# Reading an antibody interface with Holliday junction resolvase

The target is Holliday junction resolvase: MARTHRSARQAGTRFERQIADYLATHLDDRIDRRVKTGALDKGDIAGVRLPNGQKVVIECKDTTRLNLAGWIGEAQIEAANDGAAIGLVAHKRRGHGQPADQYITMTLADLTTLLGCAP

The starting antibody Fv, with its heavy chain (HC) and light chain (LC) each numbered sequentially: VH: QVQLVQSGAEVKKPGASVKVSCKASGYTFTDDPMNWMRQAPGQGLEWMGWIYPKYGMPTYADKFQGRVTFTLDTSISTAYMELSRLRSDDTAVYYCARLKRESKRQLIDKWGQGTLVTVSS VL: DVVMTQSPLSLPVTLGQPASISCRSSQSIVNVYGENKLHWYLQKPGQSPQLLIYLVSNRYWGVPDRFSGSGSGTDFTLKISRVEAEDVGVYYCMQKLGPTATFGQGTKLEIK

Predicted structure:
């Protein structure tokens, strides 16, 4: 809740665009940067779904210092807000400009959910 | 006005390589992926893959993996397709085409004029 | 790979009469949102292909309303209500579900 205006002002708009463009081209062109329409933060990327149709929240972090615990906490709150099955973090890999090479951080429970998902 | 202008026709021998260029104008070259297709004489269209100019990340159709390379020169808004170890059945017109991203849609909407590559023994 | 199969491959039509082209995919090309990722292209003689219809039924900019598309799942149809001389060419369906694309074999439309 306290992070809604921070998410709007993050200097990571370019990073969010990279992640959204990659996912749209490789998965589904309905995926895009999330348009902010309410008070609740639902992550930075809209339209990501598991094969079974359940939602995935993606929080993007374009910073050099890691805060995995804090970031995952944010992503999980955002997933709850969106009714998503998974909340994960896409974050910048130092020295790598390609969106395909960026890091994803998630809990082991969410990875198990992802791998156990069936159409 | 969006234009994709391709290099001229080429005649090659089997075993050689060919490099076709596609120069873009009228839009921001780095915003949209570039696709490559080919069409053998009297045959249908065949998708070869795409490259995203902003990121330089190609995707190749399985049939061409290992023989085709997509490259870029963003300073002159030009994409390249190189096909190696040419065979006579690689004789075709080769097309570039952009994948335009619009709100929640990606569409192959503009095509180059085509480049005839003839491979003859 | 998703295989796209068109019929007929050759379609002679009398000027002013309707035409219908079928396209079938070897598997569903529906995304998780229920959208069918099927598009139609026309390649006129001596020209590059041009987009006609996207997402089954949406006419691209500048395409006359005599062109219409329908279908879902694996079966799709392009219709021309009244064929004109400028409609001559080869019609392709194309699917793009995810990062790869496949074209049908093409249907050559000719005026008889």
């Amino acid at each position: 809740m306290a992070r809604t205006h921070r998410s709007a002002r993050q200097a990571g708009t370019r990073f969010e665009r990279q992640i959204a463009d990659y996912l749209a081209t490789h998965l589904d062109d309905r995926i895009d940067r999330r348009v902010k329409t309410g008070a609740l933060d639902k992550g930075d990327i809209a339209g990501v779904r598991l094969p079974n149709g359940q939602k995935v929240v993606i929080e993007c972090k374009d910073t050099t210092r890691l805060n995995l615990a804090g970031w995952i906490g944010e992503a999980q709150i955002e997933a709850a807000n969106d009714g998503a099955a998974i909340g994960l973090v896409a974050h910048k890999r130092r020295g790598h400009g390609q969106p395909a090479d960026q890091y994803i951080t998630m809990t082991l429970a969410d990875l198990t959910t992802l791998l156990g998902c069936a159409p | 006005q969006v234009q994709l202008v391709q290099s001229g026709a080429e005649v090659k021998k089997p075993g050689a390589s060919v490099k076709v260029s596609c120069k873009a104008s009228g839009y921001t070259f780095t915003d949209d992926p570039m696709n490559w297709m080919r069409q053998a004489p009297g045959q249908g269209l065949e998708w070869m893959g795409w490259i995203y100019p902003k990121y330089g990340m190609p995707t190749y159709a399985d049939k061409f993996q290992g023989r085709v390379t997509f490259t870029l020169d963003t300073s002159i808004s030009t994409a390249y397709m190189e096909l190696s170890r040419l065979r006579s059945d690689d004789t075709a017109v080769y097309y570039c085409a952009r994948l335009k991203r619009e709100s929640k849609r990606q569409l192959i909407d503009k095509w180059g004029q085509g480049t005839l590559v003839t491979v003859s023994s | 790979d998703v295989v796209m199969t068109q019929s007929p491959l050759s379609l002679p039509v009398t000027l002013g009469q309707p035409a219908s082209i079928s396209c079938r995919s070897s598997q569903s090309i529906v995304n998780v949102y229920g959208e069918n990722k099927l598009h139609w292209y026309l390649q006129k003689p001596g020209q590059s292909p041009q987009l006609l219809i996207y997402l089954v039924s949406n006419r691209y900019w500048g395409v006359p309303d005599r062109f219409s598309g329908s279908g879902s799942g694996t079966d799709f149809t392009l219709k021309i209500s009244r064929v004109e001389a400028e409609d001559v060419g080869v019609y392709y369906c194309m699917q793009k579900l995810g990062p790869t694309a496949t074209f049908g074999q093409g249907t050559k439309l000719e005026i008889k």

Every structure and every effect on binding described here comes from computation rather than experiment.

## Contacts around the antibody's loops

Problem 1. LC Pro99, in CDR-L3, rests against target His26. Is predicted binding preserved in the LC P99Q variant?

Solution. No, it is reduced, and the starting design remains the reference, meaning the best design so far. Glutamine cannot be placed reliably. Proline's rigid ring may help shape the loop against His26.

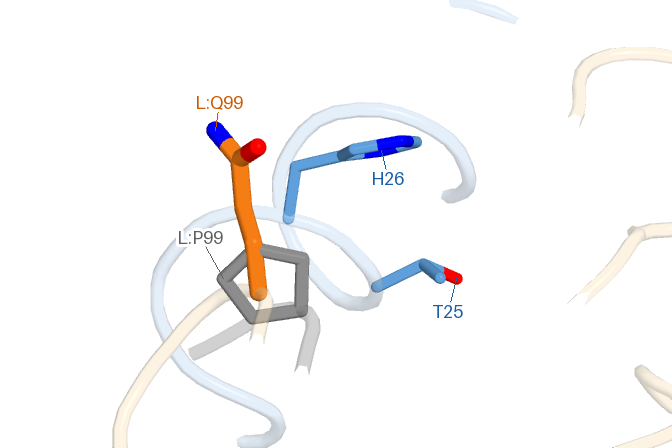
LC P99Q beside target Thr25 and His26, with the old side chain gray, the new one orange and target residues blue. In every panel, a dashed line is a polar contact in that particular model; the text goes by what most predictions agree on, which may be fewer bonds.

Problem 2. HC Tyr55, in CDR-H2, lies against target Gln18 and Pro99 and makes a backbone hydrogen bond to target Gln98. If the reference acquires HC Y55T, which way does predicted binding move?

Solution. Sharply downward. The variant's contacts are uncertain, but threonine is probably too short to cover the surface that tyrosine reaches.

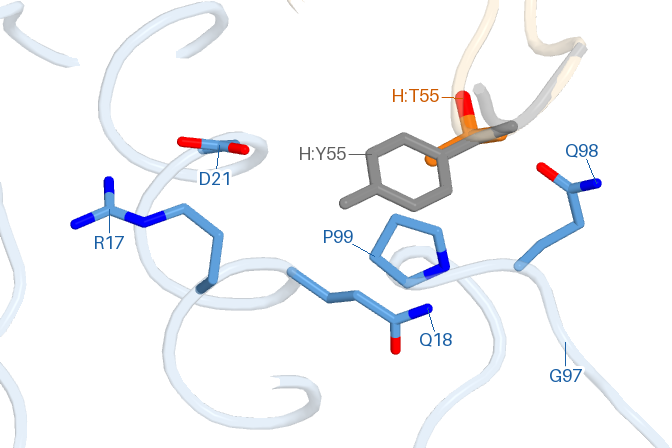
HC Y55T, laid onto the earlier design's pose, near target Gln18, Asp21, Gln98 and Pro99.

Problem 3. LC Tyr33, in CDR-L1, contacts target Asp28, Arg30, Gly47 and Arg49 and hydrogen-bonds to the Gly47 backbone. Is LC Y33D predicted to strengthen or weaken binding?

Solution. It is predicted to weaken it greatly. No dependable pose emerges. Aspartate might seem suited to the arginines, but its charge apparently cannot replace a broad aromatic face, and target Asp28 may repel it.

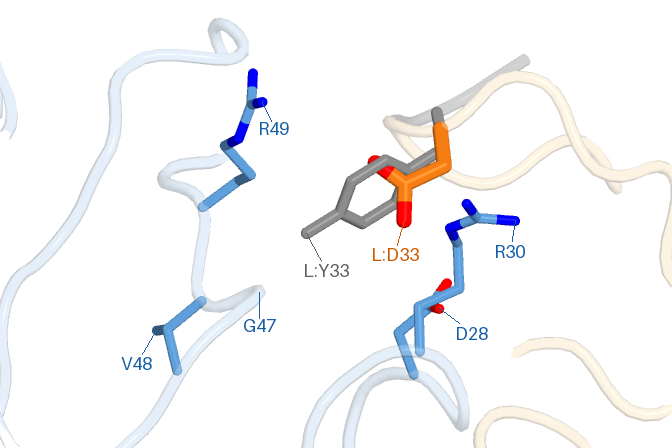
LC Y33D, laid onto the earlier design's pose, near target Asp28, Arg30, Gly47 and Arg49.

Problem 4. HC Lys104, in CDR-H3, lies alongside target Arg30. Does the HC K104E variant lose or gain predicted affinity?

Solution. It loses predicted affinity, although opposite charges should attract. Glutamate's position is unresolved, so contacts offer no explanation. One possibility is repulsion from target Asp28 and Asp29, just before Arg30.

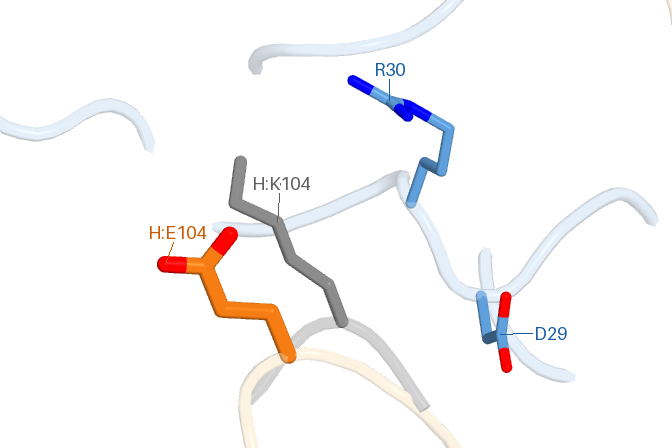
HC K104E beside target Asp29 and Arg30.

## CDR-H2 near target Gln98

Problem 5. HC Met57 leans on target Gln98. Is modelled binding preserved when HC M57G removes the side chain?

Solution. Yes, it is essentially preserved in the model, and the reference keeps methionine. Glycine only grazes Gln98, suggesting that this packing contributes little.

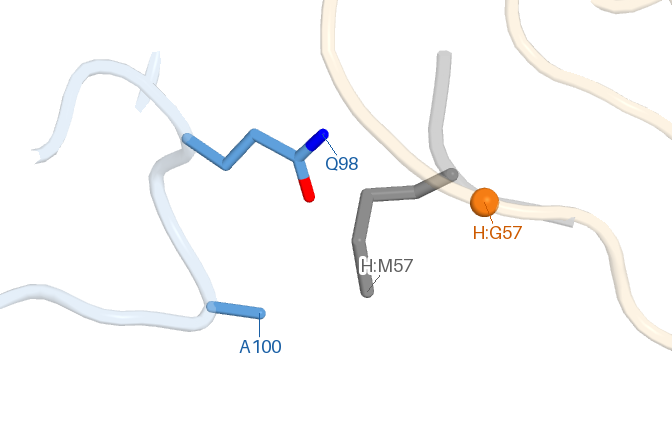
HC M57G beside target Gln98 and Ala100.

Problem 6. HC Gly56 makes only glancing contact with target Gln98. Suppose the reference acquires HC G56N: where does predicted binding go?

Solution. Upward, and this variant becomes the reference. Asparagine itself still hardly meets Gln98. Elsewhere, HC Lys54 gains a salt bridge to target Asp21, and HC Met57 settles against target His26. HC Lys104 also approaches the like charge of target Arg30, and HC Arg101 loses its hydrogen bond to the backbone of target Ile31. The benefit is probably indirect, perhaps through loop shape.

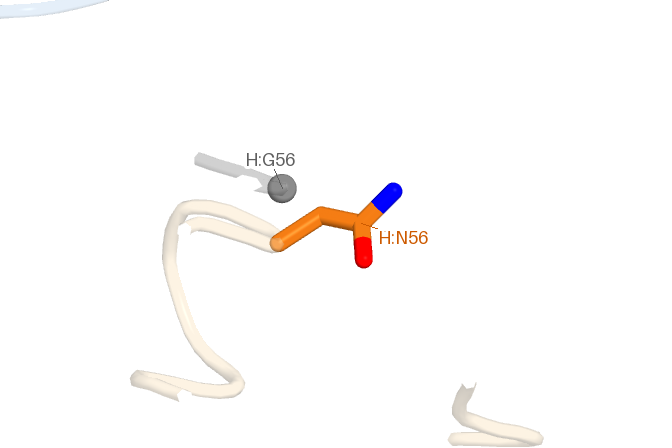
HC G56N, with no target residue close enough to be drawn.

## The surface around target Arg30

Problem 7. LC Tyr33 still spans target Asp28, Arg30, Gly47 and Arg49, bonding to the Gly47 backbone. Is LC Y33N, with its neutral amide, expected to strengthen or weaken binding?

Solution. It is expected to weaken it severely. The new contacts cannot be assigned with confidence. Since asparagine and aspartate both fare badly, the missing ring is a likelier cause than charge.

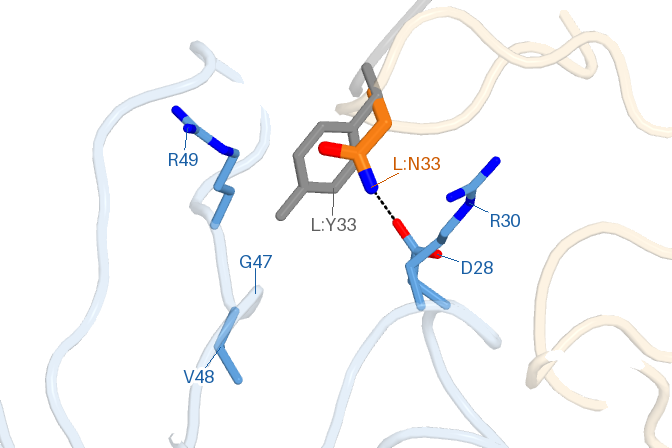
LC Y33N among target Asp28, Arg30, Gly47 and Arg49.

Problem 8. LC Y33F removes only the hydroxyl from that same tyrosine. Can you tell whether it loses or gains computed affinity?

Solution. Neither, and tyrosine stays. Phenylalanine still contacts target Arg30, Gly47 and Arg49, but gives up the Asp28 contact and the Gly47 hydrogen bond. The ring appears to do most of the work, as flat aromatic faces pack well against arginine.

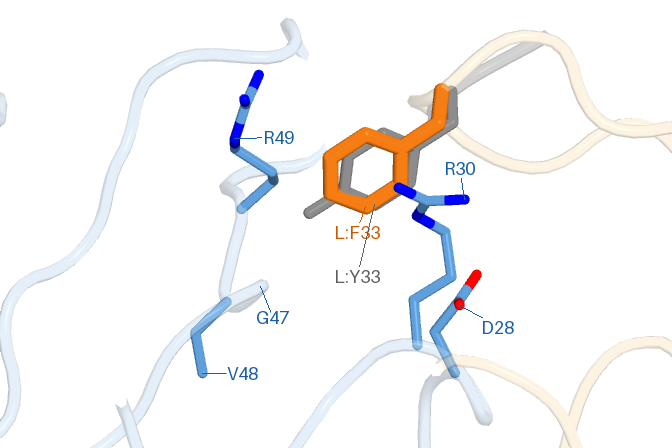
LC Y33F among target Asp28, Arg30, Gly47 and Arg49.

Problem 9. HC Lys104 touches target Arg30, now with their positive charges close together. Is predicted binding preserved with HC K104L?

Solution. Yes, the prediction is about the same, and lysine stays. Leucine keeps the contact without the repulsion, while HC Arg101 gains a hydrogen bond to the target's Ile31 backbone and a salt bridge to its Asp32. Together with round 4, this suggests that positive charge is dispensable here and negative charge unwelcome.

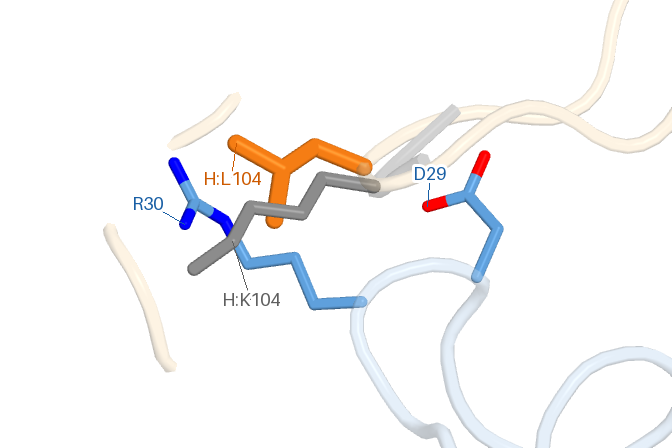
HC K104L beside target Asp29 and Arg30.

## CDR-H3 at the end of the target helix

Problem 10. HC Gln106 sits against target Asp29 and makes a backbone hydrogen bond to it. If the reference takes on HC Q106F, which way does modelled binding move?

Solution. Upward, and the mutation is carried forward. Phenylalanine retains the Asp29 interactions and reaches Ala24 and Thr25 on the target helix. HC Arg101 gains a salt bridge to target Asp32, while HC Lys54 loses its bridge to target Asp21 and LC Tyr33 leaves target Asp28. Covering the helix with a nonpolar side chain plausibly explains the gain.

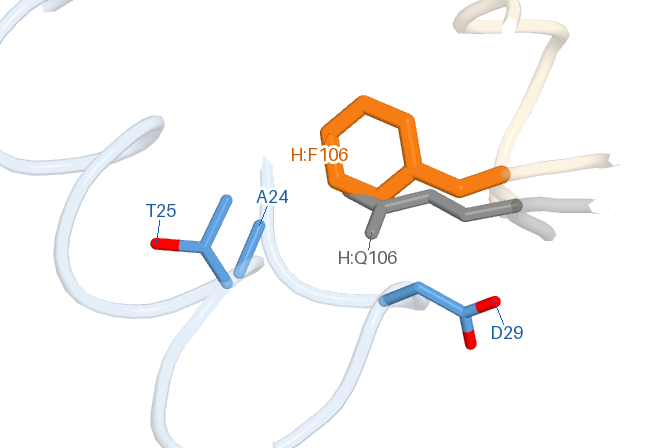
HC Q106F beside target Ala24, Thr25 and Asp29.

Problem 11. HC Phe106 now covers target Ala24, Thr25 and Asp29. Is HC F106M predicted to strengthen or weaken binding?

Solution. It is predicted to strengthen it, so methionine enters the reference. It gives up Ala24 but keeps Thr25, Asp29 and the backbone bond. HC Arg101 now packs against target Asp32, LC Tyr33 hydrogen-bonds to target Arg49, and LC Lys37 forms a salt bridge with target Asp28. LC Glu35 no longer crowds the like charge of target Asp29. A flexible nonpolar side chain may let neighboring loops seat better.

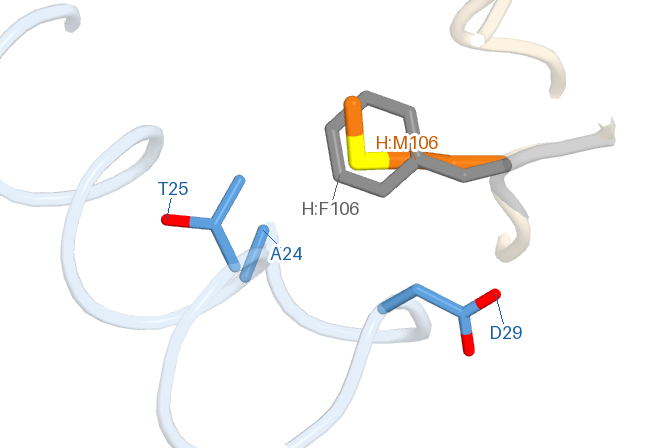
HC F106M beside target Ala24, Thr25 and Asp29.

## CDR-H2 and the light-chain loops

Problem 12. In this reference, HC Tyr55 touches and hydrogen-bonds to target Asp21, besides its contacts with target Gln18, Gln98 and Pro99. Does HC Y55F lose or gain predicted affinity?

Solution. It loses a great deal of predicted affinity. Phenylalanine keeps the other contacts but no longer engages Asp21, and HC Met57 shifts from target His26 to Gln98. The hydroxyl's bond to the charged carboxylate seems important, and threonine's hydroxyl in round 2 probably cannot reach that far.

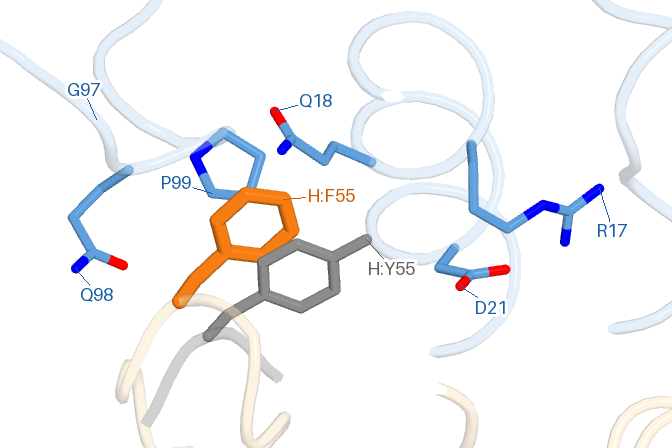
HC Y55F near target Gln18, Asp21, Gln98 and Pro99.

Problem 13. LC Gly98, in CDR-L3, just brushes target Thr25, His26 and Leu27. Is computed binding preserved with LC G98P?

Solution. Yes, it is computed to be essentially unchanged, and glycine stays. Proline fits against target His26, Leu27 and Asp28. The contacts do not explain why this closer packing brings no benefit.

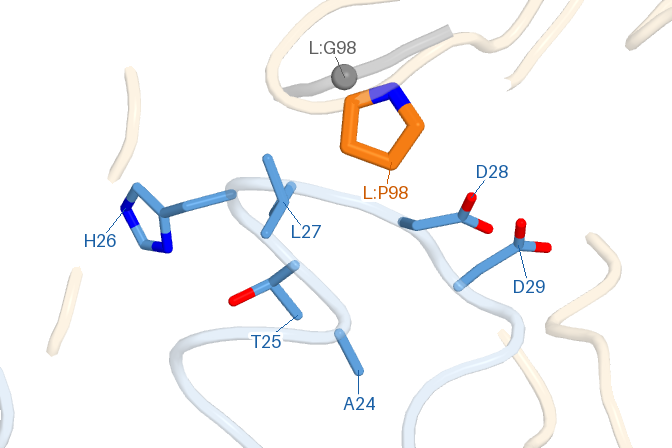
LC G98P beside target Thr25, His26, Leu27 and Asp28.

Problem 14. LC Tyr33 now hydrogen-bonds to target Arg49 as well as the Gly47 backbone. Were this reference to acquire LC Y33F, where would predicted binding move?

Solution. Probably nowhere, and tyrosine is retained. Phenylalanine loses those bonds but still lies against target Arg30, Gly47 and Arg49. As in round 8, the ring seems to be what matters.

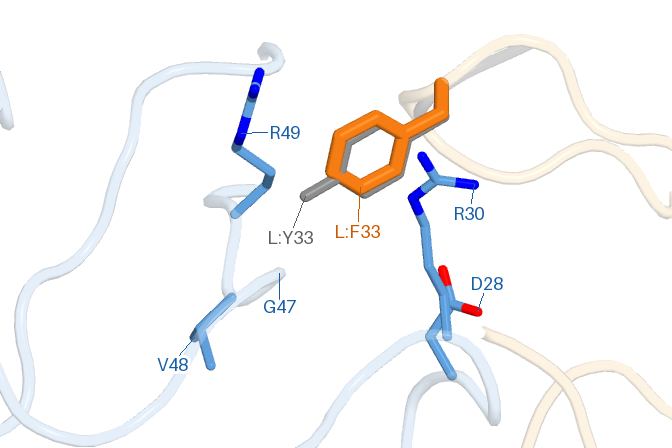
LC Y33F near target Arg30, Gly47, Val48 and Arg49.

Problem 15. LC Pro99 still rests on target His26. Is LC P99Y expected to strengthen or weaken binding?

Solution. It is expected to weaken it, so proline stays. Tyrosine also touches His26, but round 11's gains at HC Arg101, LC Tyr33 and LC Lys37 disappear, and LC Glu35 again nears target Asp29. With glutamine also unfavorable, proline's likely role is to hold a loop shape that suits the wider interface.

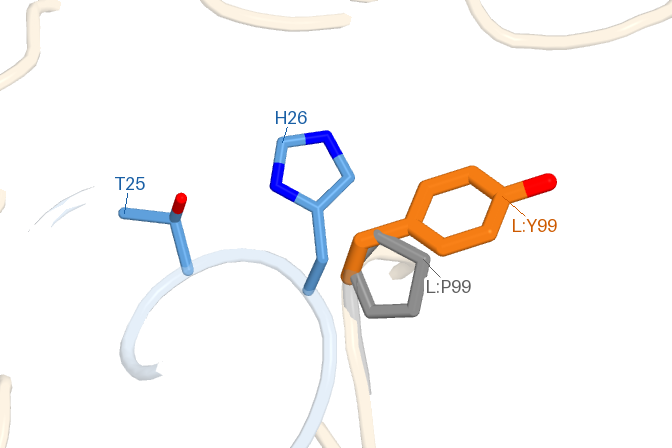
LC P99Y beside target Thr25 and His26.

## The interface as a whole

The best design in the series carries HC G56N and HC Q106M: VH: QVQLVQSGAEVKKPGASVKVSCKASGYTFTDDPMNWMRQAPGQGLEWMGWIYPKYNMPTYADKFQGRVTFTLDTSISTAYMELSRLRSDDTAVYYCARLKRESKRMLIDKWGQGTLVTVSS VL: DVVMTQSPLSLPVTLGQPASISCRSSQSIVNVYGENKLHWYLQKPGQSPQLLIYLVSNRYWGVPDRFSGSGSGTDFTLKISRVEAEDVGVYYCMQKLGPTATFGQGTKLEIK

Its predicted binding is far better than the starting design's, and its interface is modelled with moderate confidence.

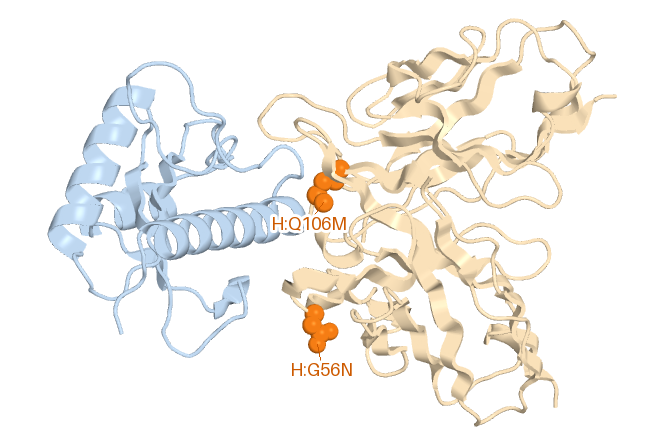
The whole final complex, with the target pale blue, the binder pale orange and the side chains changed by HC G56N and Q106M as orange spheres.

The predictions favor aromatic anchors with different needs. HC 55 calls for tyrosine, with its ring against target Gln18 and Pro99 and its hydroxyl at target Asp21. LC 33 accepts tyrosine or phenylalanine against target Arg30, Gly47 and Arg49. At HC 106, over target Thr25 and Asp29, a nonpolar side chain is preferred, with methionine ahead of phenylalanine. Asparagine at HC 56 and proline at LC 99 are also favored, possibly for loop shape. HC Arg101 and LC Lys37 pair with the target's aspartates in the model, though no round tests them.

The predictions disfavor small polar residues at either aromatic anchor, removal of the HC Tyr55 hydroxyl, glutamate at HC 104, and glutamine or tyrosine at LC 99. They tolerate, without rewarding, glycine at HC 57, leucine at HC 104 and proline at LC 98.